A nanobody against the transcriptional regulator MraZ

The site on MraZ from Nitrospinota poses a mixed chemical problem. Exposed methionine and leucine side chains lie near glycine-bearing stretches that offer little but backbone, with charged residues nearby. A binder has to cover the greasy parts without leaving buried polar groups unpaired.

The target sequence is MNGFLGTYQTSLDDKGRFNVPVKFRSVLEKECTSQLVMTYMNGYLIVFPQKEWARNKERLQDLDTTNNDDRKKIRKIVSRAVEVEIKSGKLLIPANQRDTAEIDVQGEIVLVGMLESFEIWSKQRWLEAEQDED

The starting nanobody is EVQLVESGGGQVETGGSLRLSCQASGSIRSILLLAWFRQRPGKEREFVATIIRRRGITTYGSSVKGRFTISRDNAKSTVYLQMNSLKPEDTAVYYCYAQSRYSDSWGQGTQVTVSS

Modelled complex:
């Protein structure tokens, strides 16, 4: 299993769906699942297969909970998580997730493979993040 | 573009240890994550371990968890794979992988052979 690999540029349709890259769909077919979890992280959306989300949630619960800032970060990530499903090769980004990530319907997005997960960025945020990295 | 060069492969007996290195060069600031994959004889290439640059999160394949450790030396632009308690089934070509903003890159691979 190779995980989610590569960087892809695409756009949303008028309903807020995008075509999932063939290589990403191949990862999910090998895991025999179309069930995903999407949440917001620091300027982008991150998407996990259900099994990987369970493992990541467990990892988050192992953090030192005596730190109030860490507890607040964990709560936001978990509370913003929504289950989504690939249907006919497409994935819908729910409206509240689009609003939080500043992604418009028909807008351009960048998909970034991160092995166990992938990220969804508005193209504008993606370009801004490049300029801020030094 | 990012170039990756692996080193540290070789032959080792069962129960032994090896440390692989992967040095990155080129557009290294664009790297989002670094990973190790391996291809065992007659098998598909499989995920071994990864480290995500910005969050420092490490993840391991189930067959190596607890035995292998991925780490990074930012000053040397190098990623390491410490392999302990090696088994014959760990025999494989190990590949370094980098996901960058605009592309991904693979190293040429380094052979690890674990004898019984």
């Amino acid at each position: 299993m190779n995980g989610f690999l590569g960087t892809y540029q695409t756009s949303l349709d008028d309903k807020g769906r995008f075509n999932v890259p063939v290589k990403f769909r191949s990862v999910l077919e090998k895991e025999c699942t179309s069930q995903l979890v999407m949440t917001y992280m620091n300027g982008y959306l991150i998407v996990f297969p259900q099994k990987e989300w369970a493992r990541n949630k467990e990892r988050l619960q192992d953090l030192d909970t005596t730190n109030n800032d860490d507890r607040k970060k964990i709560r936001k990530i978990v509370s913003r998580a929504v289950e989504v499903e690939i249907k006919s090769g497409k994935l819908l980004i729910p409206a509240n997730q689009r609003d939080t990530a500043e992604i418009d319907v028909q807008g351009e997005i960048v998909l970034v493979g991160m092995l166990e997960s992938f990220e969804i960025w508005s193209k504008q945020r993606w370009l801004e993040a490049e300029q801020d990295e030094d | 573009e990012v170039q990756l060069v692996e080193s540290g492969g070789g032959q080792v007996e069962t129960g032994g240890s090896l440390r692989l290195s992967c040095q990155a060069s080129g557009s290294i600031r664009s790297i989002l994550l670094l990973a190790w994959f391996r291809q065992r004889p007659g098998k598909e290439r499989e995920f071994v371990a990864t480290i995500i640059r910005r969050r420092g999160i490490t993840t391991y394949g189930s067959s190596v968890k607890g035995r292998f450790t991925i780490s990074r030396d930012n000053a040397k632009s190098t990623v390491y794979l410490q392999m302990n308690s090696l088994k014959p089934e760990d025999t494989a070509v190990y590949y370094c992988y980098a996901q960058s903003r605009y592309s991904d890159s693979w190293g040429q691979g380094t052979q690890v052979t674990v004898s019984s």

All structures here are computed, and the effect of each change is inferred from those predictions rather than measured. Numbering runs sequentially along each chain, not by an antibody scheme.

At the start, the binder's Leu32 and Leu33 rest on target Met114, while its Leu33, Phe37, Phe47 and Thr50 surround target Leu115. CDR3 runs past the target's Gly6 and Thr7 and reaches the helix carrying Trp126 and Glu130. Each mutant is built on, and compared with, the best design so far, the incumbent.

The first mutant pairs Ser100Leu with Ser103Gly in CDR3, and the binder is predicted to hold the target more loosely. Leu100 keeps the backbone hydrogen bond to target Thr7, and position 103 still only grazes that residue. Elsewhere, binder Gln99 loses its packing on target Val112, and binder Glu44 its salt bridge to target Lys30. The starting design stays.

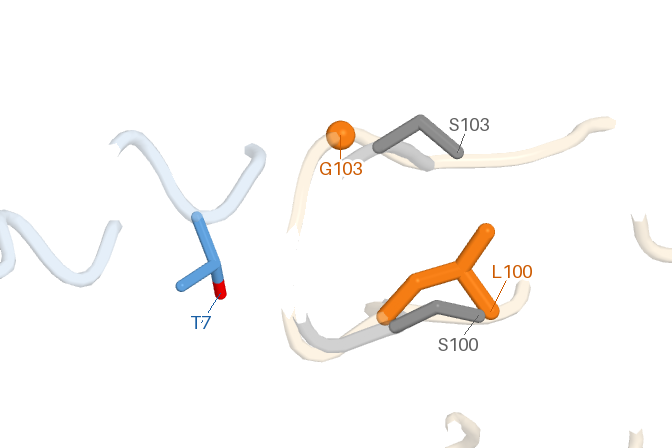
Ser100Leu and Ser103Gly near target Thr7, with the old binder laid onto the new pose, old side chains gray, new ones orange and target residues blue. Each close-up shows one of several predicted models, with close polar atoms joined by dashes; a bond that most other predictions lack is treated as absent in the text.

For Leu33Met with Ala35Leu in CDR1, the predicted outcome is essentially unchanged affinity. Leu35 packs on target Leu115, which alanine hardly reached, but Met33 keeps only Met114, and binder Phe37 also leaves Leu115. It looks like one hydrophobic contact traded for others, and neither substitution is kept.

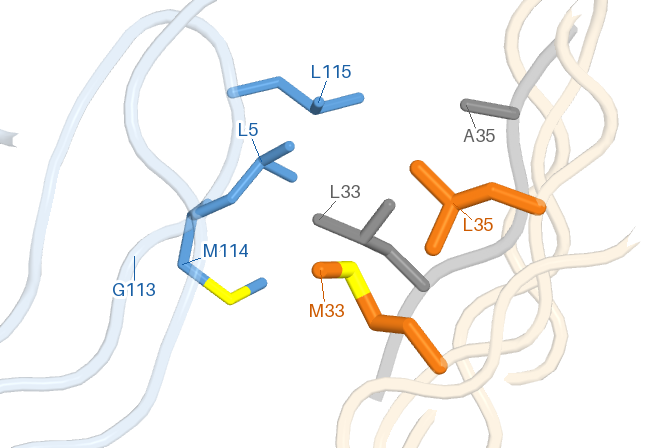
Leu33Met and Ala35Leu beside target Leu5, Gly113, Met114 and Leu115.

Swapped into the incumbent, Arg53Thr in CDR2 and Ser103Gly boost predicted binding. Position 53 has no steady target contact before or after, and Gly103 brushes target Thr7 as serine did. Binder Gln99 gains packing on target Gly113, but backbone hydrogen bonds from binder Phe47 and Arg101 disappear, so the contacts do not readily explain the gain. Both substitutions go forward.

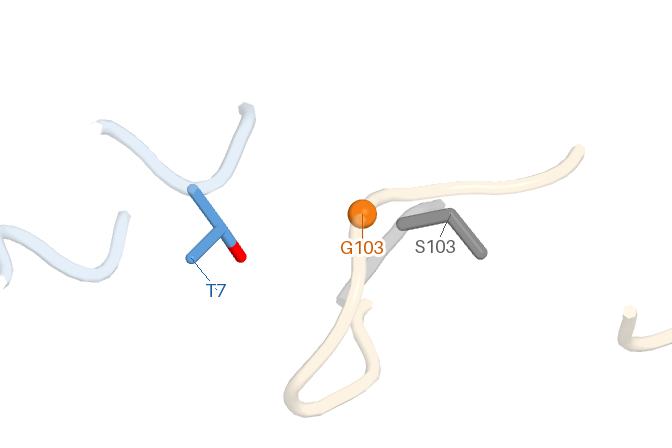
Ser103Gly beside target Thr7.

The computed call for Gln99Thr in CDR3 is a loss of binding. Glutamine hydrogen-bonds to target Thr7 and the Gly6 backbone, and packs on Gly6, Val112 and Gly113. The shorter threonine only skims Val112, Gly113 and Met114, and the neighboring Ser100 loses its backbone bond to target Thr7. With the loop as it stands, threonine apparently cannot replace glutamine's reach, and Gln99 stays.

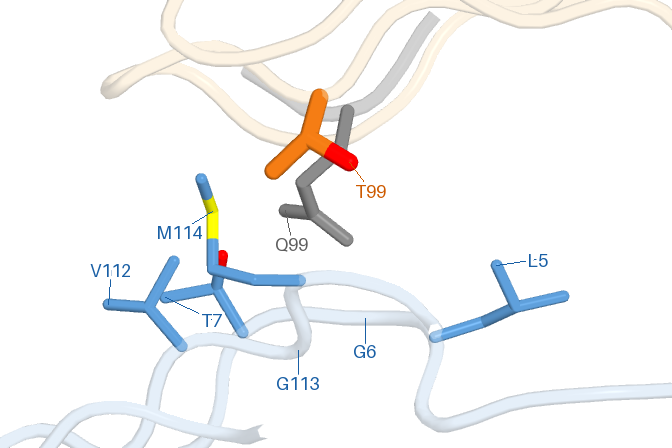
Gln99Thr among target Leu5, Gly6, Thr7 and Val112 to Met114.

The binder bearing Leu34Val, Ser100Leu and Tyr102Arg is predicted to stick far worse than the incumbent. Position 34 in CDR1 makes no steady target contact in either form, and Leu100 retains the backbone bond to target Thr7. Arg102 replaces tyrosine's hydrogen bond and packing on target Glu130 with a salt bridge, a reasonable exchange on paper. Binder Gln99 again comes off target Val112, and the set is dropped.

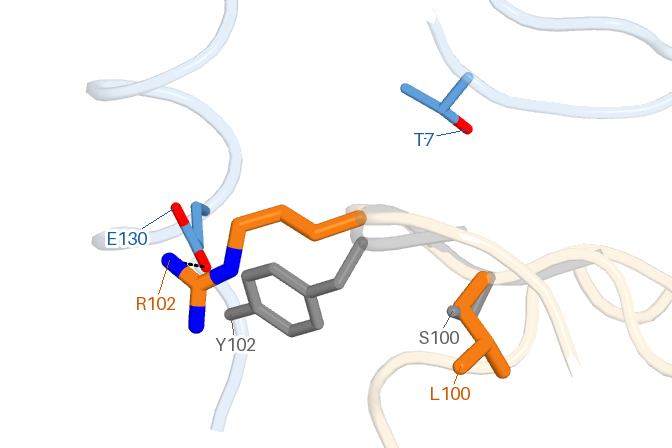
Tyr102Arg and Ser100Leu with target Thr7 and Glu130.

Ser100Leu alone strongly disfavors binding in the model and is not kept. The bond to target Thr7 survives, as a backbone bond can, but leucine adds no packing of its own. Binder Gln99 loses target Val112, as in each Leu100 mutant so far, and binder Tyr102 stops packing on target Glu130. The bulkier residue may be unsettling its neighbors in the loop.

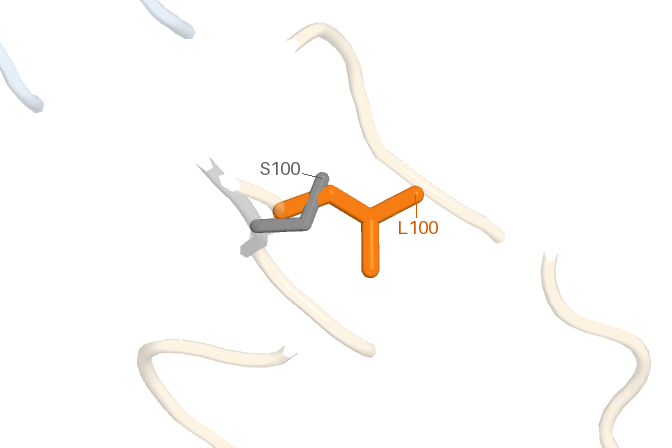
Ser100Leu, with no target residue close enough to be drawn.

With Gln99Thr, Ser100Leu and Tyr102Arg made together, the binder is predicted to bind more tightly. Thr99 now packs on target Gly6 and hydrogen-bonds to the Gly113 backbone. Leu100 keeps its bond to target Thr7, while Arg102 gives up tyrosine's hold on Glu130 and merely grazes Thr7. Two new hydrogen bonds appear, from binder Tyr97 to the target's Gly6 backbone and between the backbones of binder Gly103 and target Thr7. Each substitution has appeared in a losing mutant, so the inference is that they work in combination, letting CDR3 settle differently against the target's main chain. All three are carried forward.

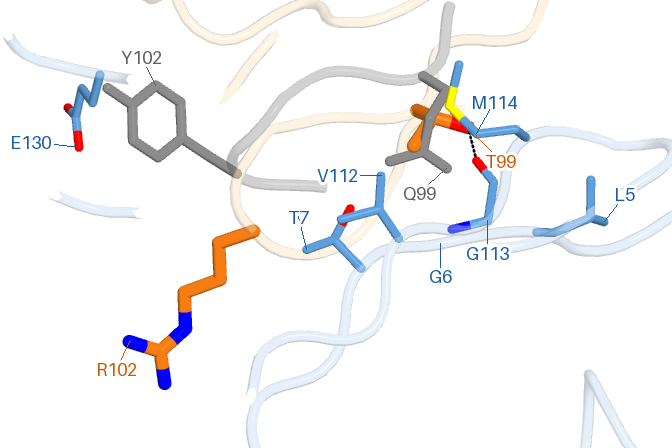
Gln99Thr and Tyr102Arg with target Leu5 to Thr7, Val112 to Met114 and Glu130.

For the reversion Thr99Gln, the prediction is a large loss of affinity. Glutamine recovers its bonds to target Gly6 and Thr7, but the Gly113 bond goes, along with the new bonds from binder Tyr97 and Gly103 and the packing of binder Asp104 on target Gly6. This isolates position 99: alongside Leu100 and Arg102, the longer side chain probably obstructs the close approach of the loop. Thr99 stays.

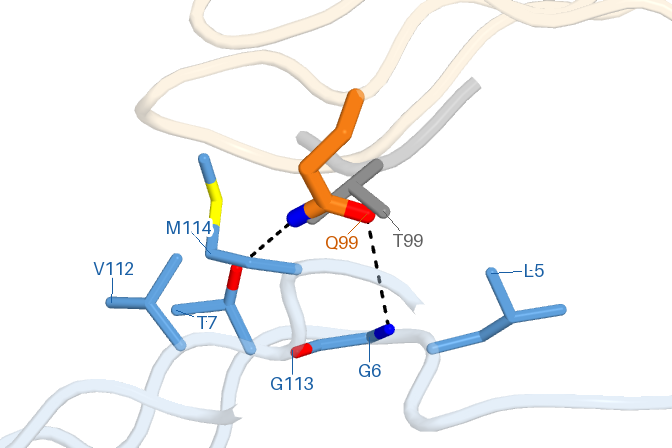
Thr99Gln among target Leu5, Gly6, Thr7 and Val112 to Met114.

Introducing Arg102Pro and Gly103Ser severely impairs predicted binding. The complex is no longer placed with confidence, so there are no new contacts to read. Arg102 contributed little directly, but Gly103 was paired with the backbone of target Thr7. Proline restricts the main chain and serine lacks glycine's freedom, so either might disrupt that arrangement. Both are discarded.

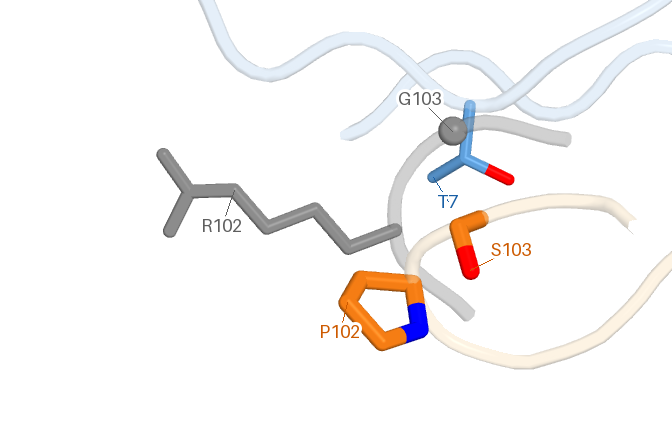
Gly103Ser and Arg102Pro near target Thr7.

The call on Leu34Val in CDR1 with Ile57Ser in CDR2 is a predicted gain. Neither position touches the target steadily, before or after, so the contacts offer no explanation. An indirect effect on the loops is possible, though it cannot be assigned to either substitution. The pair joins the incumbent.

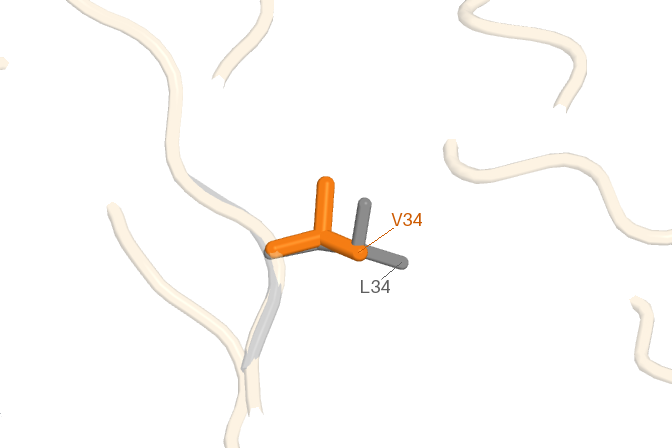
Leu34Val, with no target residue near enough to be drawn.

A binder carrying Leu32Ala and Leu33Lys in CDR1 is expected to hold the target far less well, and it yields no reliable pose. In the incumbent, Leu32 packs on target Trp126 and Leu33 on Met114 and Leu115. Alanine removes most of one greasy side chain and lysine brings a charge to a hydrophobic patch, and either could account for the loss. The leucines remain.

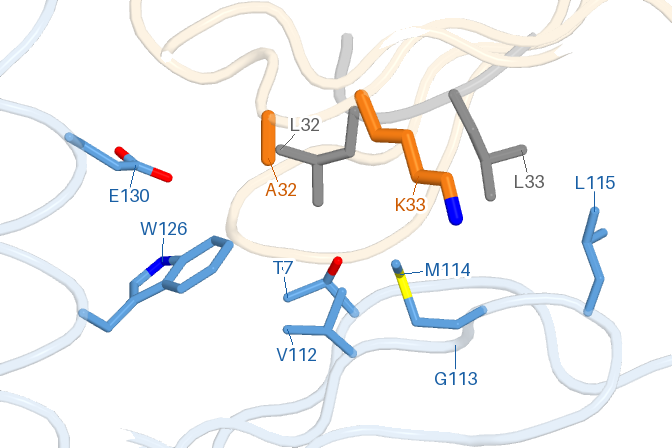
Leu33Lys and Leu32Ala with target Thr7, Val112 to Leu115, Trp126 and Glu130.

Thr59Val in CDR2 and Arg102Thr together have a roughly neutral influence on predicted binding. Position 59 only brushes target Glu116, and position 102 target Thr7, whichever residue is present. This suggests that the charge of Arg102 is not essential to the present loop. The incumbent is unchanged.

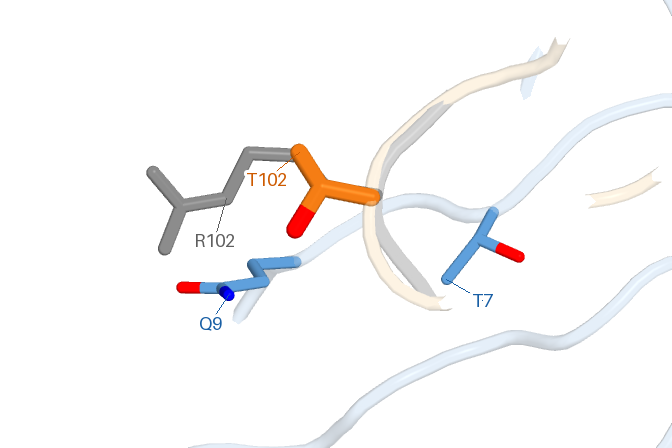
Arg102Thr near target Thr7 and Gln9.

Once Arg55Asp is placed in CDR2, the modelled binder grips the target more tightly. Arginine only just touched target Tyr44, and aspartate makes no steady contact, so no new interaction explains the gain. Reversing a charge next to binder Arg54 might steady that residue or the loop, but this is conjecture. Asp55 is kept.

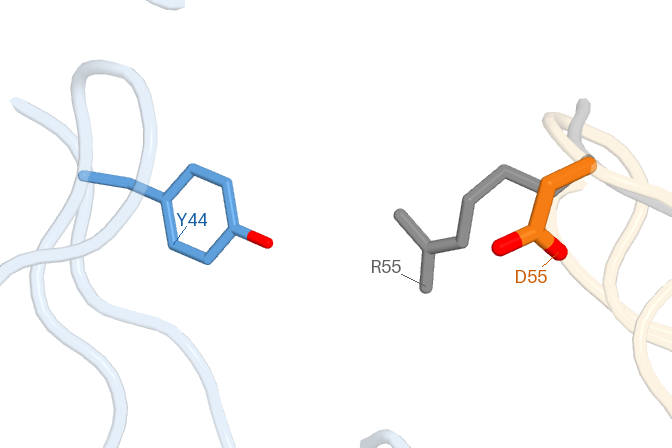
Arg55Asp near target Tyr44.

For Arg54Gln with Leu100Trp, the predicted result is a steep fall in affinity. Binder Arg54 hydrogen-bonds to target Tyr44 and forms a salt bridge with Glu119, whereas neutral, shorter glutamine only grazes Tyr44. Trp100 keeps the backbone bond to target Thr7, but binder Gly103 loses its own, Leu32 leaves target Trp126, and Arg101 loses its salt bridge to target Glu130. Lost charge pairing and added bulk are both plausible causes, and neither substitution is kept.

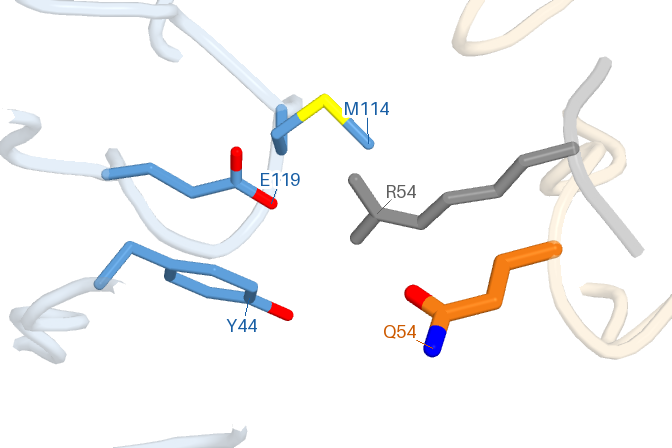
Arg54Gln with target Tyr44, Met114 and Glu119.

Put into the incumbent, Ala35Ile sharply weakens predicted binding. Alanine lightly touches target Leu115, and isoleucine manages only glancing contact with Leu5 and Leu115. Meanwhile binder Leu33 comes off Leu115, Thr99 loses its bond to target Gly113, and Asp104 leaves target Gly6. Leucine was tolerated here alongside Met33 in an earlier background, so size alone may not be the trouble; branching close to the backbone, or the changed surroundings, could matter. Ala35 stays.

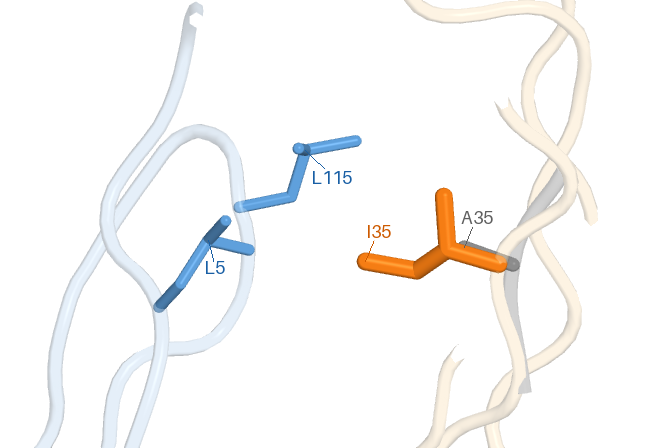
Ala35Ile beside target Leu5 and Leu115.

The computed verdict on Thr99Val is a large loss. Valine has nearly threonine's shape, with a methyl in place of the hydroxyl. The hydrogen bond to target Gly113 and the packing on Gly6 give way to light touches on Thr7, Val112 and Gly113, and binder Gly103 loses its backbone pairing with Thr7. The hydroxyl therefore seems to anchor the loop, and Thr99 is retained.

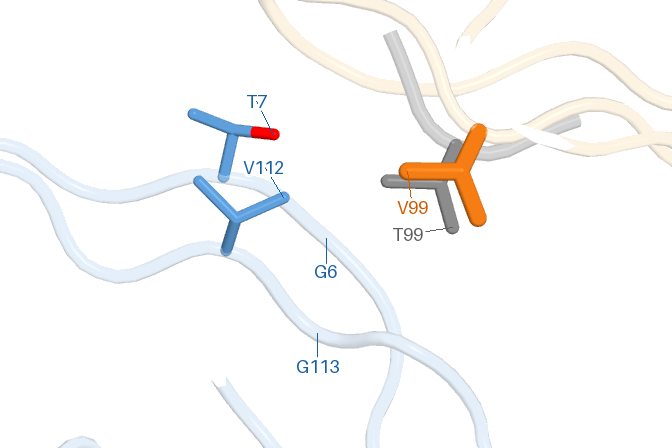
Thr99Val among target Gly6, Thr7, Val112 and Gly113.

The best design overall carries Leu34Val, Arg53Thr, Arg55Asp, Ile57Ser, Gln99Thr, Ser100Leu, Tyr102Arg and Ser103Gly. It is predicted to bind far better than the start, with a confidently modelled interface.

Its sequence is EVQLVESGGGQVETGGSLRLSCQASGSIRSILLVAWFRQRPGKEREFVATIITRDGSTTYGSSVKGRFTISRDNAKSTVYLQMNSLKPEDTAVYYCYATLRRGDSWGQGTQVTVSS

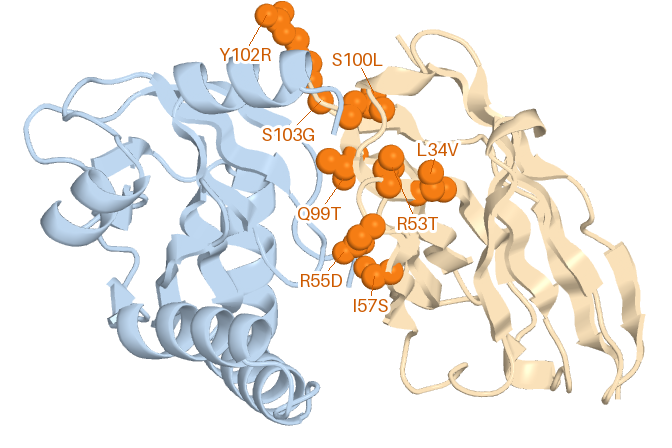
The whole final complex, with the target pale blue, the binder pale orange and side chains that differ from the start as orange spheres.

The predictions favor a binder that covers target Met114, Leu115 and Trp126 with hydrophobic side chains, here Leu32, Leu33, Phe37, Phe47 and Ile52, helped by Thr50. Around that patch the favored design pairs charges, binder Arg54 with target Glu119, Arg101 with Glu130, and Glu44 with Lys30, although none of these is tested alone.

Against target Gly6, Thr7 and Gly113, the predictions favor a close-fitting CDR3, with hydrogen bonds from Tyr97, from the backbone at 100 and 103, and from a small hydroxyl-bearing residue at 99. Thr99 and Leu100 belong to a combination, since each fares worse when introduced alone. Positions 59 and 102 allow some latitude, and aspartate is preferred to arginine at 55. In this setting the predictions argue against glutamine or valine at 99 and isoleucine at 35, and, on the evidence of paired changes, against stripping or charging the leucines at 32 and 33, stiffening the loop at 102 and 103, or losing Arg54 while enlarging position 100.